Designing a minibinder against a bacterial amidohydrolase

The target is amidohydrolase 2 from Pseudomonas luteola, possibly a single domain of it. The site combines an exposed strand, a helix bearing aromatic and basic side chains, and nearby loops.

Target sequence: MGVRLNLVGLPLEDYSQPRWQTFFKKMADRNWSVEIQRAMEDLCLIVPTLLDAGVNVVIDHFGLPAGCIDPETPEHQAFLSLLPDSAIWVKLSATYRSKASLEQATQMVDILRNAYGHSDQLLWGSDWPHTRFEDQTDYDAQFSIMTSLLPDALERRKVLVDNPARLFKFKP

Starting binder, 84 residues: MRRYLRGEYDPEAERRLRAQGYDVELFAIFPLPPDISEAEIDRRADAALAEIFAVLEEADFDPAKPRVVQAPDRLLPSILARPR

In silico complex, binder last:
């Protein structure tokens, strides 16, 4: 169970308002994550407020940096600075939505790994059914990109199995 | 009733709802084993939607029409909502 906020192209809400905080605290009590799709330059405007409510925050598609994450961009660096010791999780997914080449996506995994100091909060999803990109990609293509981004089998198992199991408190 | 519709995923309808403030999606994801019965699929979808409706009512959120996306290996019940 979870909550998804697809905010691409929408005005931002003020999530610090009491009705929003009450809602997100109810999600935290249920251990429901809050997943966000929003451009990276805007994430610092909303992510700290969600973390204050006590939810795990899942960031879609590398954080949508338009190409690669650029540590020289103040808004990107501000997002990266939130990652250590946080309840933020980042999906390594849908490079076509972040407009990243494979080389840029590989660099972003390194940047995220270095910002966290680990890969224990990286996730993957295929982004099926690939809305608006159905003619450009499919599940098998996205899986192949993922294996290229995570060439080490132990890290790949961590991202595909161990990390989501820990986030969702998965019980067999 | 087994037409929890696989949604006709209608991106234009979703865009219109989001523009009206329905930008909060509550969802569940369930694995679908290959031998799962239609009745069990319906039961899981109904249970998930009931829990989502209860949360939305408690939070005083206005729900849009529910949808259930069925992929070969998973079920994704969801409701878009906005604060009342």
């Amino acid at each position: 169970m979870g909550v998804r906020l697809n905010l691409v192209g929408l005005p931002l809400e003020d999530y610090s308002q009491p009705r929003w905080q009450t809602f997100f605290k109810k999600m935290a009590d249920r251990n429901w994550s809050v997943e966000i799709q929003r451009a990276m330059e805007d994430l610092c405007l909303i992510v700290p407020t969600l973390l204050d409510a006590g939810v795990n925050v899942v960031i879609d598609h590398f954080g949508l940096p338009a190409g690669c994450i650029d540590p020289e961009t103040p808004e990107h660096q501000a997002f990266l600075s939130l990652l250590p010791d946080s309840a933020i999780w980042v999906k390594l997914s849908a490079t076509y939505r972040s407009k990243a080449s494979l080389e840029q996506a590989t660099q972003m995994v390194d940047i995220l790994r270095n910002a966290y100091g680990h890969s224990d909060q990286l996730l993957w999803g295929s982004d099926w059914p690939h809305t608006r990109f159905e003619d450009q990609t499919d599940y098998d293509a996205q899986f192949s990109i993922m294996t290229s981004l995570l060439p080490d089998a132990l890290e790949r198992r961590k991202v595909l199995v161990d990390n989501p199991a820990r986030l969702f408190k998965f019980k067999p | 009733m087994r037409r929890y519709l696989r949604g006709e995923y209608d991106p234009e309808a979703e865009r219109r709802l989001r523009a009206q403030g329905y930008d909060v999606e509550l969802f569940a994801i369930f694995p679908l084993p290959p031998d799962i019965s239609e009745a069990e699929i319906d039961r899981r979808a109904d249970a998930a939607l009931a829990e989502i409706f209860a949360v939305l009512e408690e939070a005083d959120f206005d729900p849009a029409k529910p949808r259930v996306v069925q992929a070969p290996d998973r079920l994704l019940p969801s409701i878009l909502a906005r604060p009342r």

All structures and outcomes here are computed predictions, not measurements. Every mutation is in the binder, whose second strand initially pairs with the target's Gly2 and Arg4.

Is the variant with tyrosine 9 to asparagine, arginine 18 to tyrosine, phenylalanine 27 to isoleucine and arginine 84 to phenylalanine predicted to bind more strongly than the start? No, far more weakly, with no reliable pose. Originally, Tyr9 touches the target's Thr131, Arg18 hydrogen-bonds to its Asn6, and Phe27 covers its strand. No single mutation can be blamed.

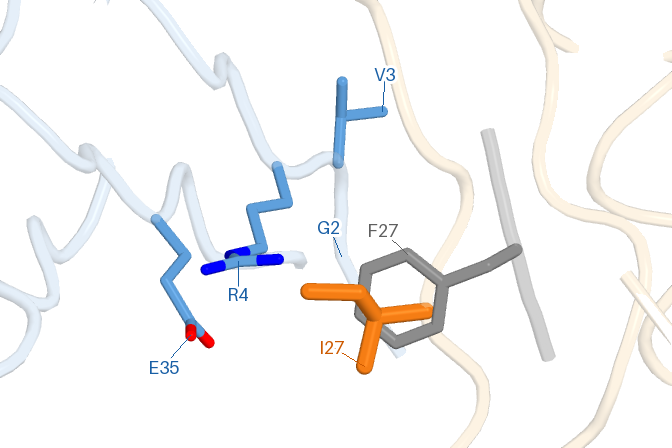
Phenylalanine 27 to isoleucine near the target's Gly2, Val3, Arg4 and Glu35, with the old side chain gray, the new orange and the target's residues blue. These views use one predicted model apiece and draw its polar contacts as dashes; a bond that most other predictions lack is treated as absent in the text.

How does predicted binding shift, if at all, with phenylalanine 27 to methionine, alanine 48 to tyrosine, phenylalanine 61 to leucine and arginine 84 to glutamine? It falls sharply, and the placement becomes uncertain. Phe61 normally rests against the target's Trp20 and Phe23, which a smaller leucine may cover less well.

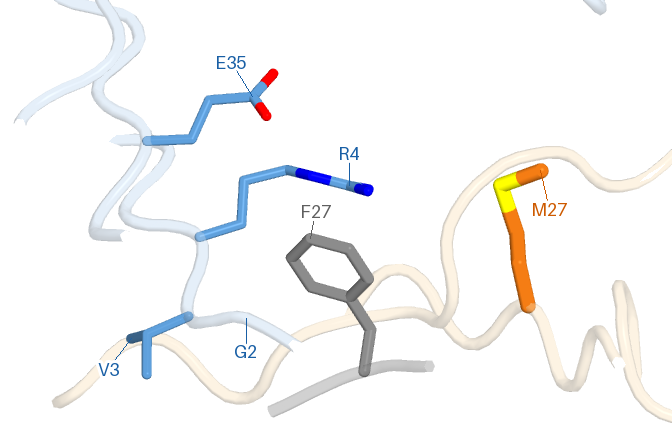
Phenylalanine 27 to methionine, overlaid on the earlier pose, near the target's Gly2, Val3 and Arg4.

Are isoleucine 52 to methionine, alanine 59 to leucine, alanine 64 to leucine and lysine 65 to proline likely to strengthen binding? Yes, the prediction improves, and this becomes the running best. Leu59 keeps alanine's contact with the target's Phe23 and also reaches Lys26, plausibly burying more nonpolar surface. Met52 still touches the target's Met1, while positions 64 and 65 make no lasting contact. The binder's Asp60 also gains a salt bridge to the target's Arg19, so the credit cannot be assigned.

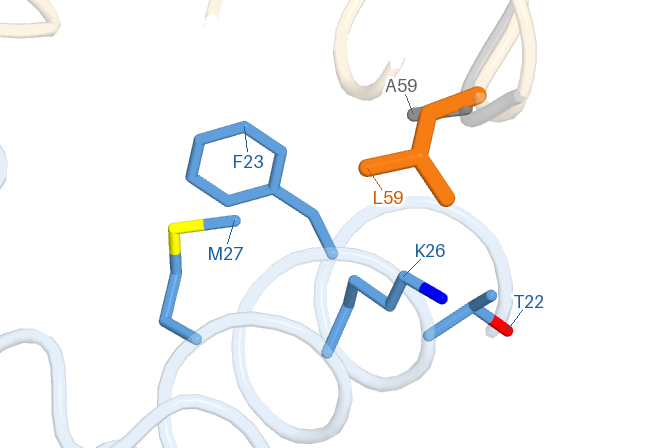
Alanine 59 to leucine near the target's Thr22, Phe23, Lys26 and Met27.

Do tyrosine 22 to glutamate and aspartate 23 to valine tend to improve or spoil modelled binding? They improve it, and both are carried forward. Tyr22 has no steady partner, whereas Glu22 forms a salt bridge with the target's Arg19, lies against Trp20 and makes a backbone hydrogen bond with Glu13. Val23 gives up the target's Leu10 but removes a negative charge near Glu13. These gains seem to outweigh Glu22's own closeness to that acid and the backbone hydrogen bonds lost by the binder's Arg18.

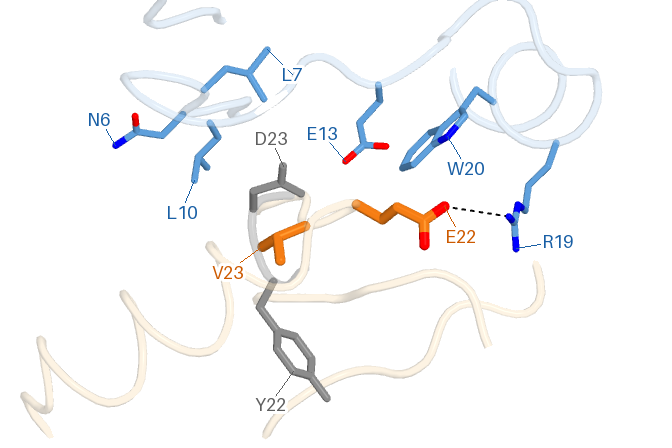
Tyrosine 22 to glutamate and aspartate 23 to valine near the target's Leu10, Glu13, Arg19 and Trp20.

Do glutamate 25 to aspartate and glutamate 51 to glycine reduce predicted affinity? Yes, greatly, and no dependable pose remains. In the running best, Glu25 forms a salt bridge with the target's Arg4, and Glu51 forms one with Arg30 while touching Met1 and Trp32. Aspartate may be too short, and glycine both removes a side chain and tends to loosen helices.

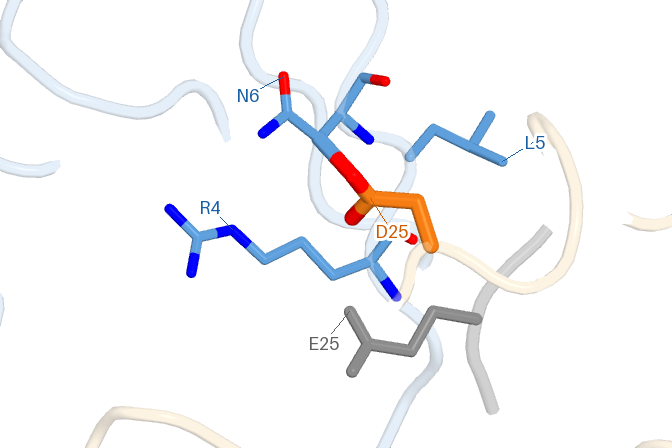
Glutamate 25 to aspartate near the target's Arg4, Leu5 and Asn6.

Is the variant with arginine 2 to lysine, valine 23 to aspartate, phenylalanine 61 to isoleucine and proline 83 to glycine a stronger predicted binder than the running best? No, it is much weaker and cannot be placed reliably. Phe61 and Pro83 both meet the target's Trp20, so shrinking them may uncover it. Asp23 could also restore repulsion with the target's Glu13.

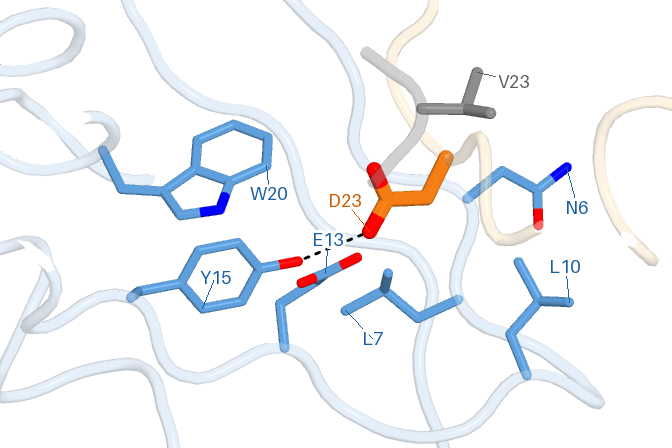
Valine 23 to aspartate near the target's Leu10, Glu13 and Trp20.

Which way does computed binding move with phenylalanine 27 to isoleucine, alanine 48 to isoleucine, glutamate 51 to isoleucine and arginine 74 to glutamine? Steeply downward, with no settled pose. Isoleucine cannot replace Glu51's salt bridge to the target's Arg30, which is one possible cause. The original residues at 48 and 74 only graze the target.

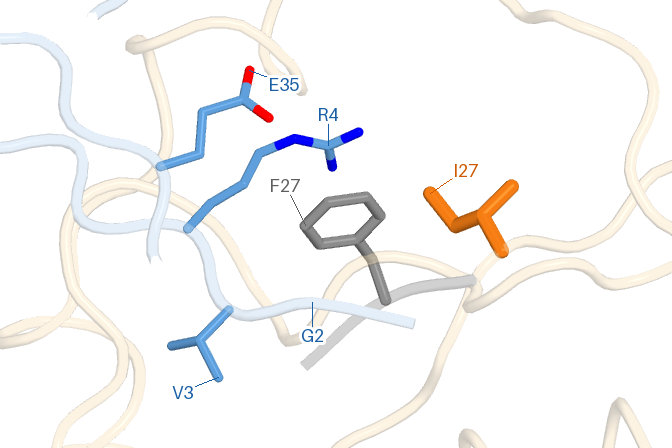
Phenylalanine 27 to isoleucine, overlaid on the earlier pose, near the target's Gly2, Val3 and Arg4.

Are glutamate 58 to serine, alanine 71 to lysine, arginine 74 to glutamine and proline 83 to valine expected to strengthen binding? No, they probably weaken it, and the binder shifts. Ser58 trades a salt bridge with the target's Lys26 for hydrogen bonds to the backbone of Arg19 and Phe23. Lys71 loses the target's Trp128, and Val83 keeps Trp20 but loses Arg19. The binder's Val24 and Leu26 also leave the target's Phe23, suggesting a looser hydrophobic center.

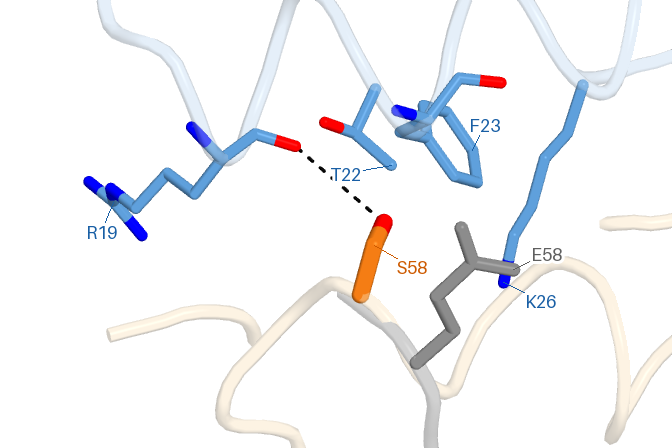
Glutamate 58 to serine, with the old binder overlaid on the new pose, near the target's Arg19, Thr22, Phe23 and Lys26.

Do alanine 19 to valine, glutamate 25 to threonine, phenylalanine 27 to leucine and leucine 59 to serine help or harm predicted binding? They harm it badly, leaving the pose unresolved. Threonine lacks Glu25's charge for the target's Arg4, and a small polar serine seems a poor substitute for Leu59 against the target's Phe23 and Lys26.

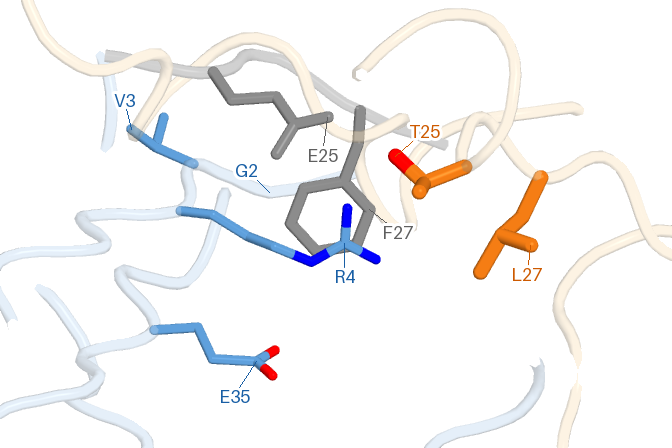
Phenylalanine 27 to leucine and glutamate 25 to threonine, overlaid on the earlier pose, near the target's Gly2, Val3 and Arg4.

Do alanine 48 to isoleucine, methionine 52 to tryptophan, valine 55 to tyrosine and proline 72 to leucine lower the expected affinity? Yes, by a wide margin, and no trustworthy complex emerges. Met52 normally meets the target's Met1, Val55 its Arg30 and Trp32, and Pro72 its Trp128. Two large rings on the binder's helix may crowd the interface.

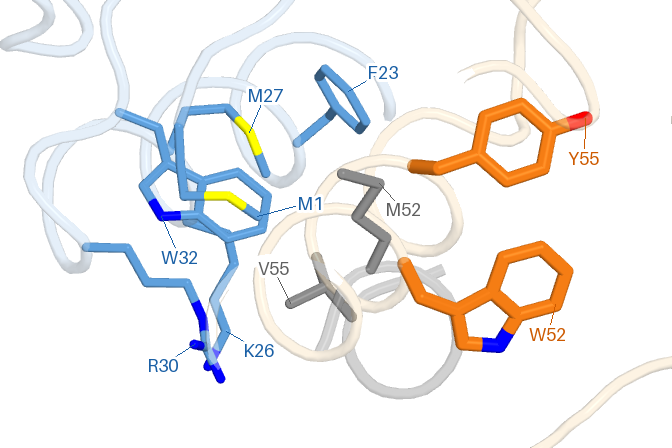
Valine 55 to tyrosine and methionine 52 to tryptophan, overlaid on the earlier pose, near the target's Met1, Arg30 and Trp32.

Is the variant with valine 24 to glutamate and alanine 71 to leucine a stronger modelled binder? No, it is far weaker. Val24 nestles among the target's Val3, Leu5, Trp20 and Phe23, but Glu24 retains only Leu5. Leu71 keeps the target's Trp128 and adds Tyr139, so a charge in that hydrophobic pocket is the likelier cause.

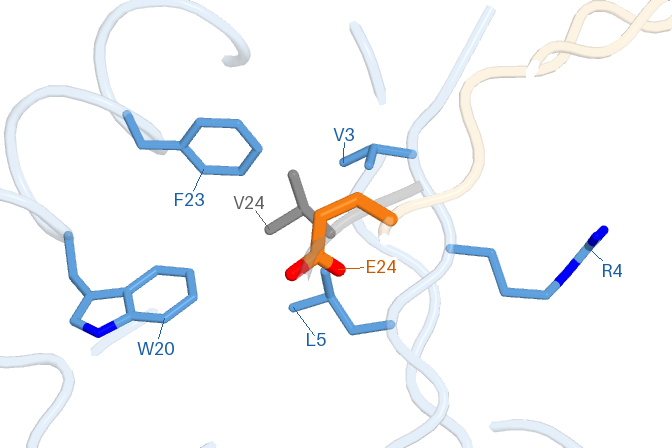
Valine 24 to glutamate near the target's Val3, Leu5, Trp20 and Phe23.

How does predicted binding respond to valine 23 to leucine and phenylalanine 27 to isoleucine? It stays about level, so the running best stands. Leu23, like valine, only brushes the target's Leu5. Ile27 stops resting on the target's Gly2 and Val3 but keeps the backbone hydrogen bond to Gly2 and the contact with Arg4. The ring appears dispensable, suggesting that the earlier losses involving Ile27 owe more to the accompanying mutations.

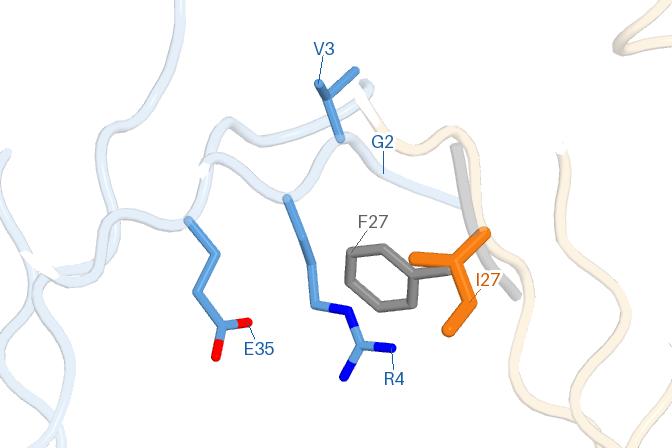
Phenylalanine 27 to isoleucine near the target's Gly2, Val3, Arg4 and Glu35.

Are valine 24 to tryptophan, valine 55 to tyrosine, proline 72 to tyrosine and proline 83 to threonine likely to strengthen binding? No, the prediction is much worse and offers no clear pose. Tryptophan may overfill the pocket Val24 occupies beside the target's Trp20 and Phe23, though the other three mutations also alter contacting residues.

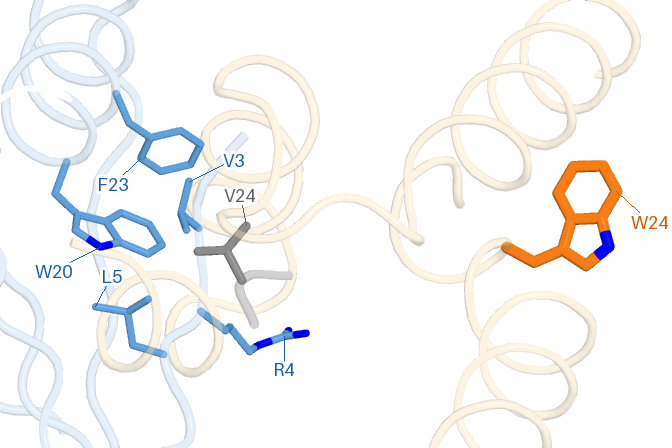
Valine 24 to tryptophan, overlaid on the earlier pose, near the target's Val3, Leu5, Trp20 and Phe23.

Do phenylalanine 27 to valine and valine 55 to leucine tend to improve or spoil computed binding? They seem to do neither, and are not kept. Val27 covers less of the target's strand but preserves the backbone bond to its Gly2 and the contact with Arg4. Leu55 holds the target's Arg30 and Trp32 and adds Met27, so modest aliphatic growth seems to fit.

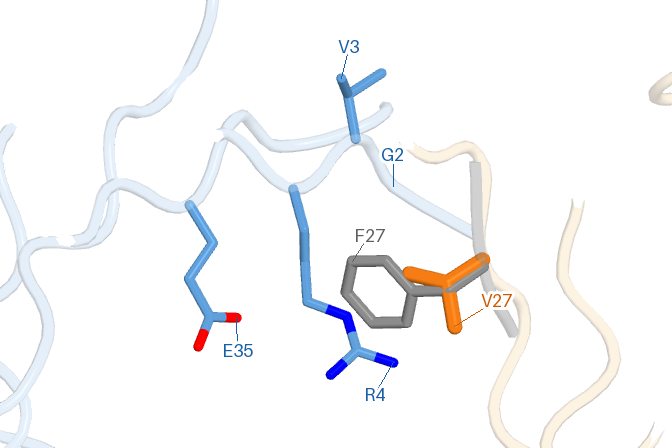
Phenylalanine 27 to valine near the target's Gly2, Val3, Arg4 and Glu35.

Do alanine 19 to phenylalanine, glutamate 25 to leucine, phenylalanine 27 to leucine and proline 83 to alanine reduce predicted affinity? Yes, severely, with the binder's position left in doubt. Leucine cannot reproduce Glu25's salt bridge to the target's Arg4, and alanine offers less surface than Pro83 to its Arg19 and Trp20. Either could contribute.

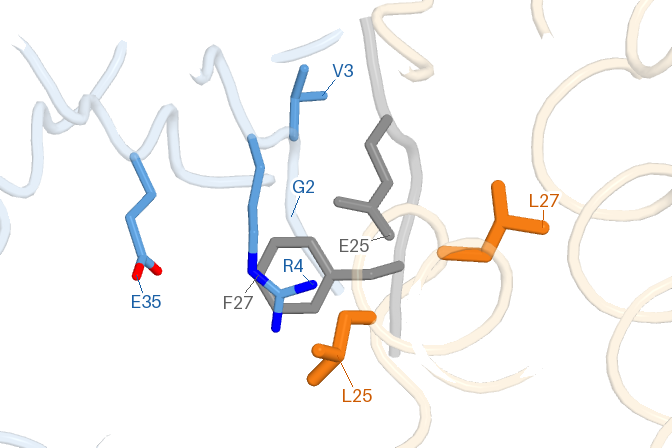
Phenylalanine 27 to leucine and glutamate 25 to leucine, overlaid on the earlier pose, near the target's Gly2, Val3 and Arg4.

Is the variant with glutamate 58 to leucine and arginine 74 to proline predicted to outbind the running best? No, it falls far behind and finds no convincing pose. Leucine removes the charge that pairs with the target's Lys26. Arg74 hardly reaches the target's Tyr139, but proline could disrupt the binder strand it sits in.

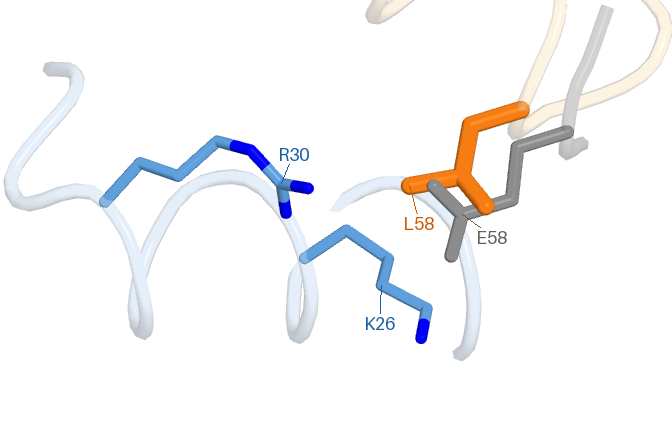
Glutamate 58 to leucine near the target's Lys26 and Arg30.

The best design overall combines Glu22, Val23, Met52, Leu59, Leu64 and Pro65. It has a confidently modelled interface and is predicted to bind far better than the start.

Final sequence: MRRYLRGEYDPEAERRLRAQGEVVELFAIFPLPPDISEAEIDRRADAALAEMFAVLEELDFDPLPPRVVQAPDRLLPSILARPR

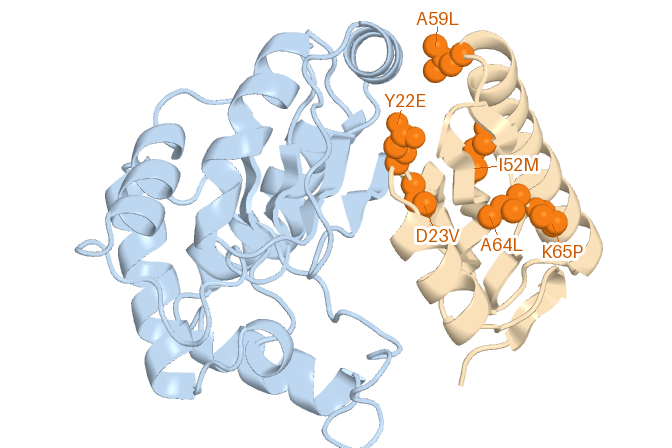
The final complex, with the target pale blue, the binder pale orange and side chains that differ from the start as orange spheres.

The predictions favor a binder strand that pairs, through positions 25 and 27, with the target's Arg4 and Gly2. Position 27 accepts phenylalanine, isoleucine or valine. The target's hydrophobic patch of Val3, Leu5, Trp20, Phe23 and Trp32 suits a compact Val24, supported by Leu26, Leu59, Phe61, Pro83 and valine or leucine at 55. Around it, the binder's glutamates 22, 25, 51 and 58 meet the target's Arg19, Arg4, Arg30 and Lys26, respectively.

The predictions disfavor charge at 24, large rings at 24 or 55, smaller residues at 61, and replacing Pro83 or glutamates 25, 51 and 58. Because every variant carries several mutations, these position-by-position preferences remain inferences.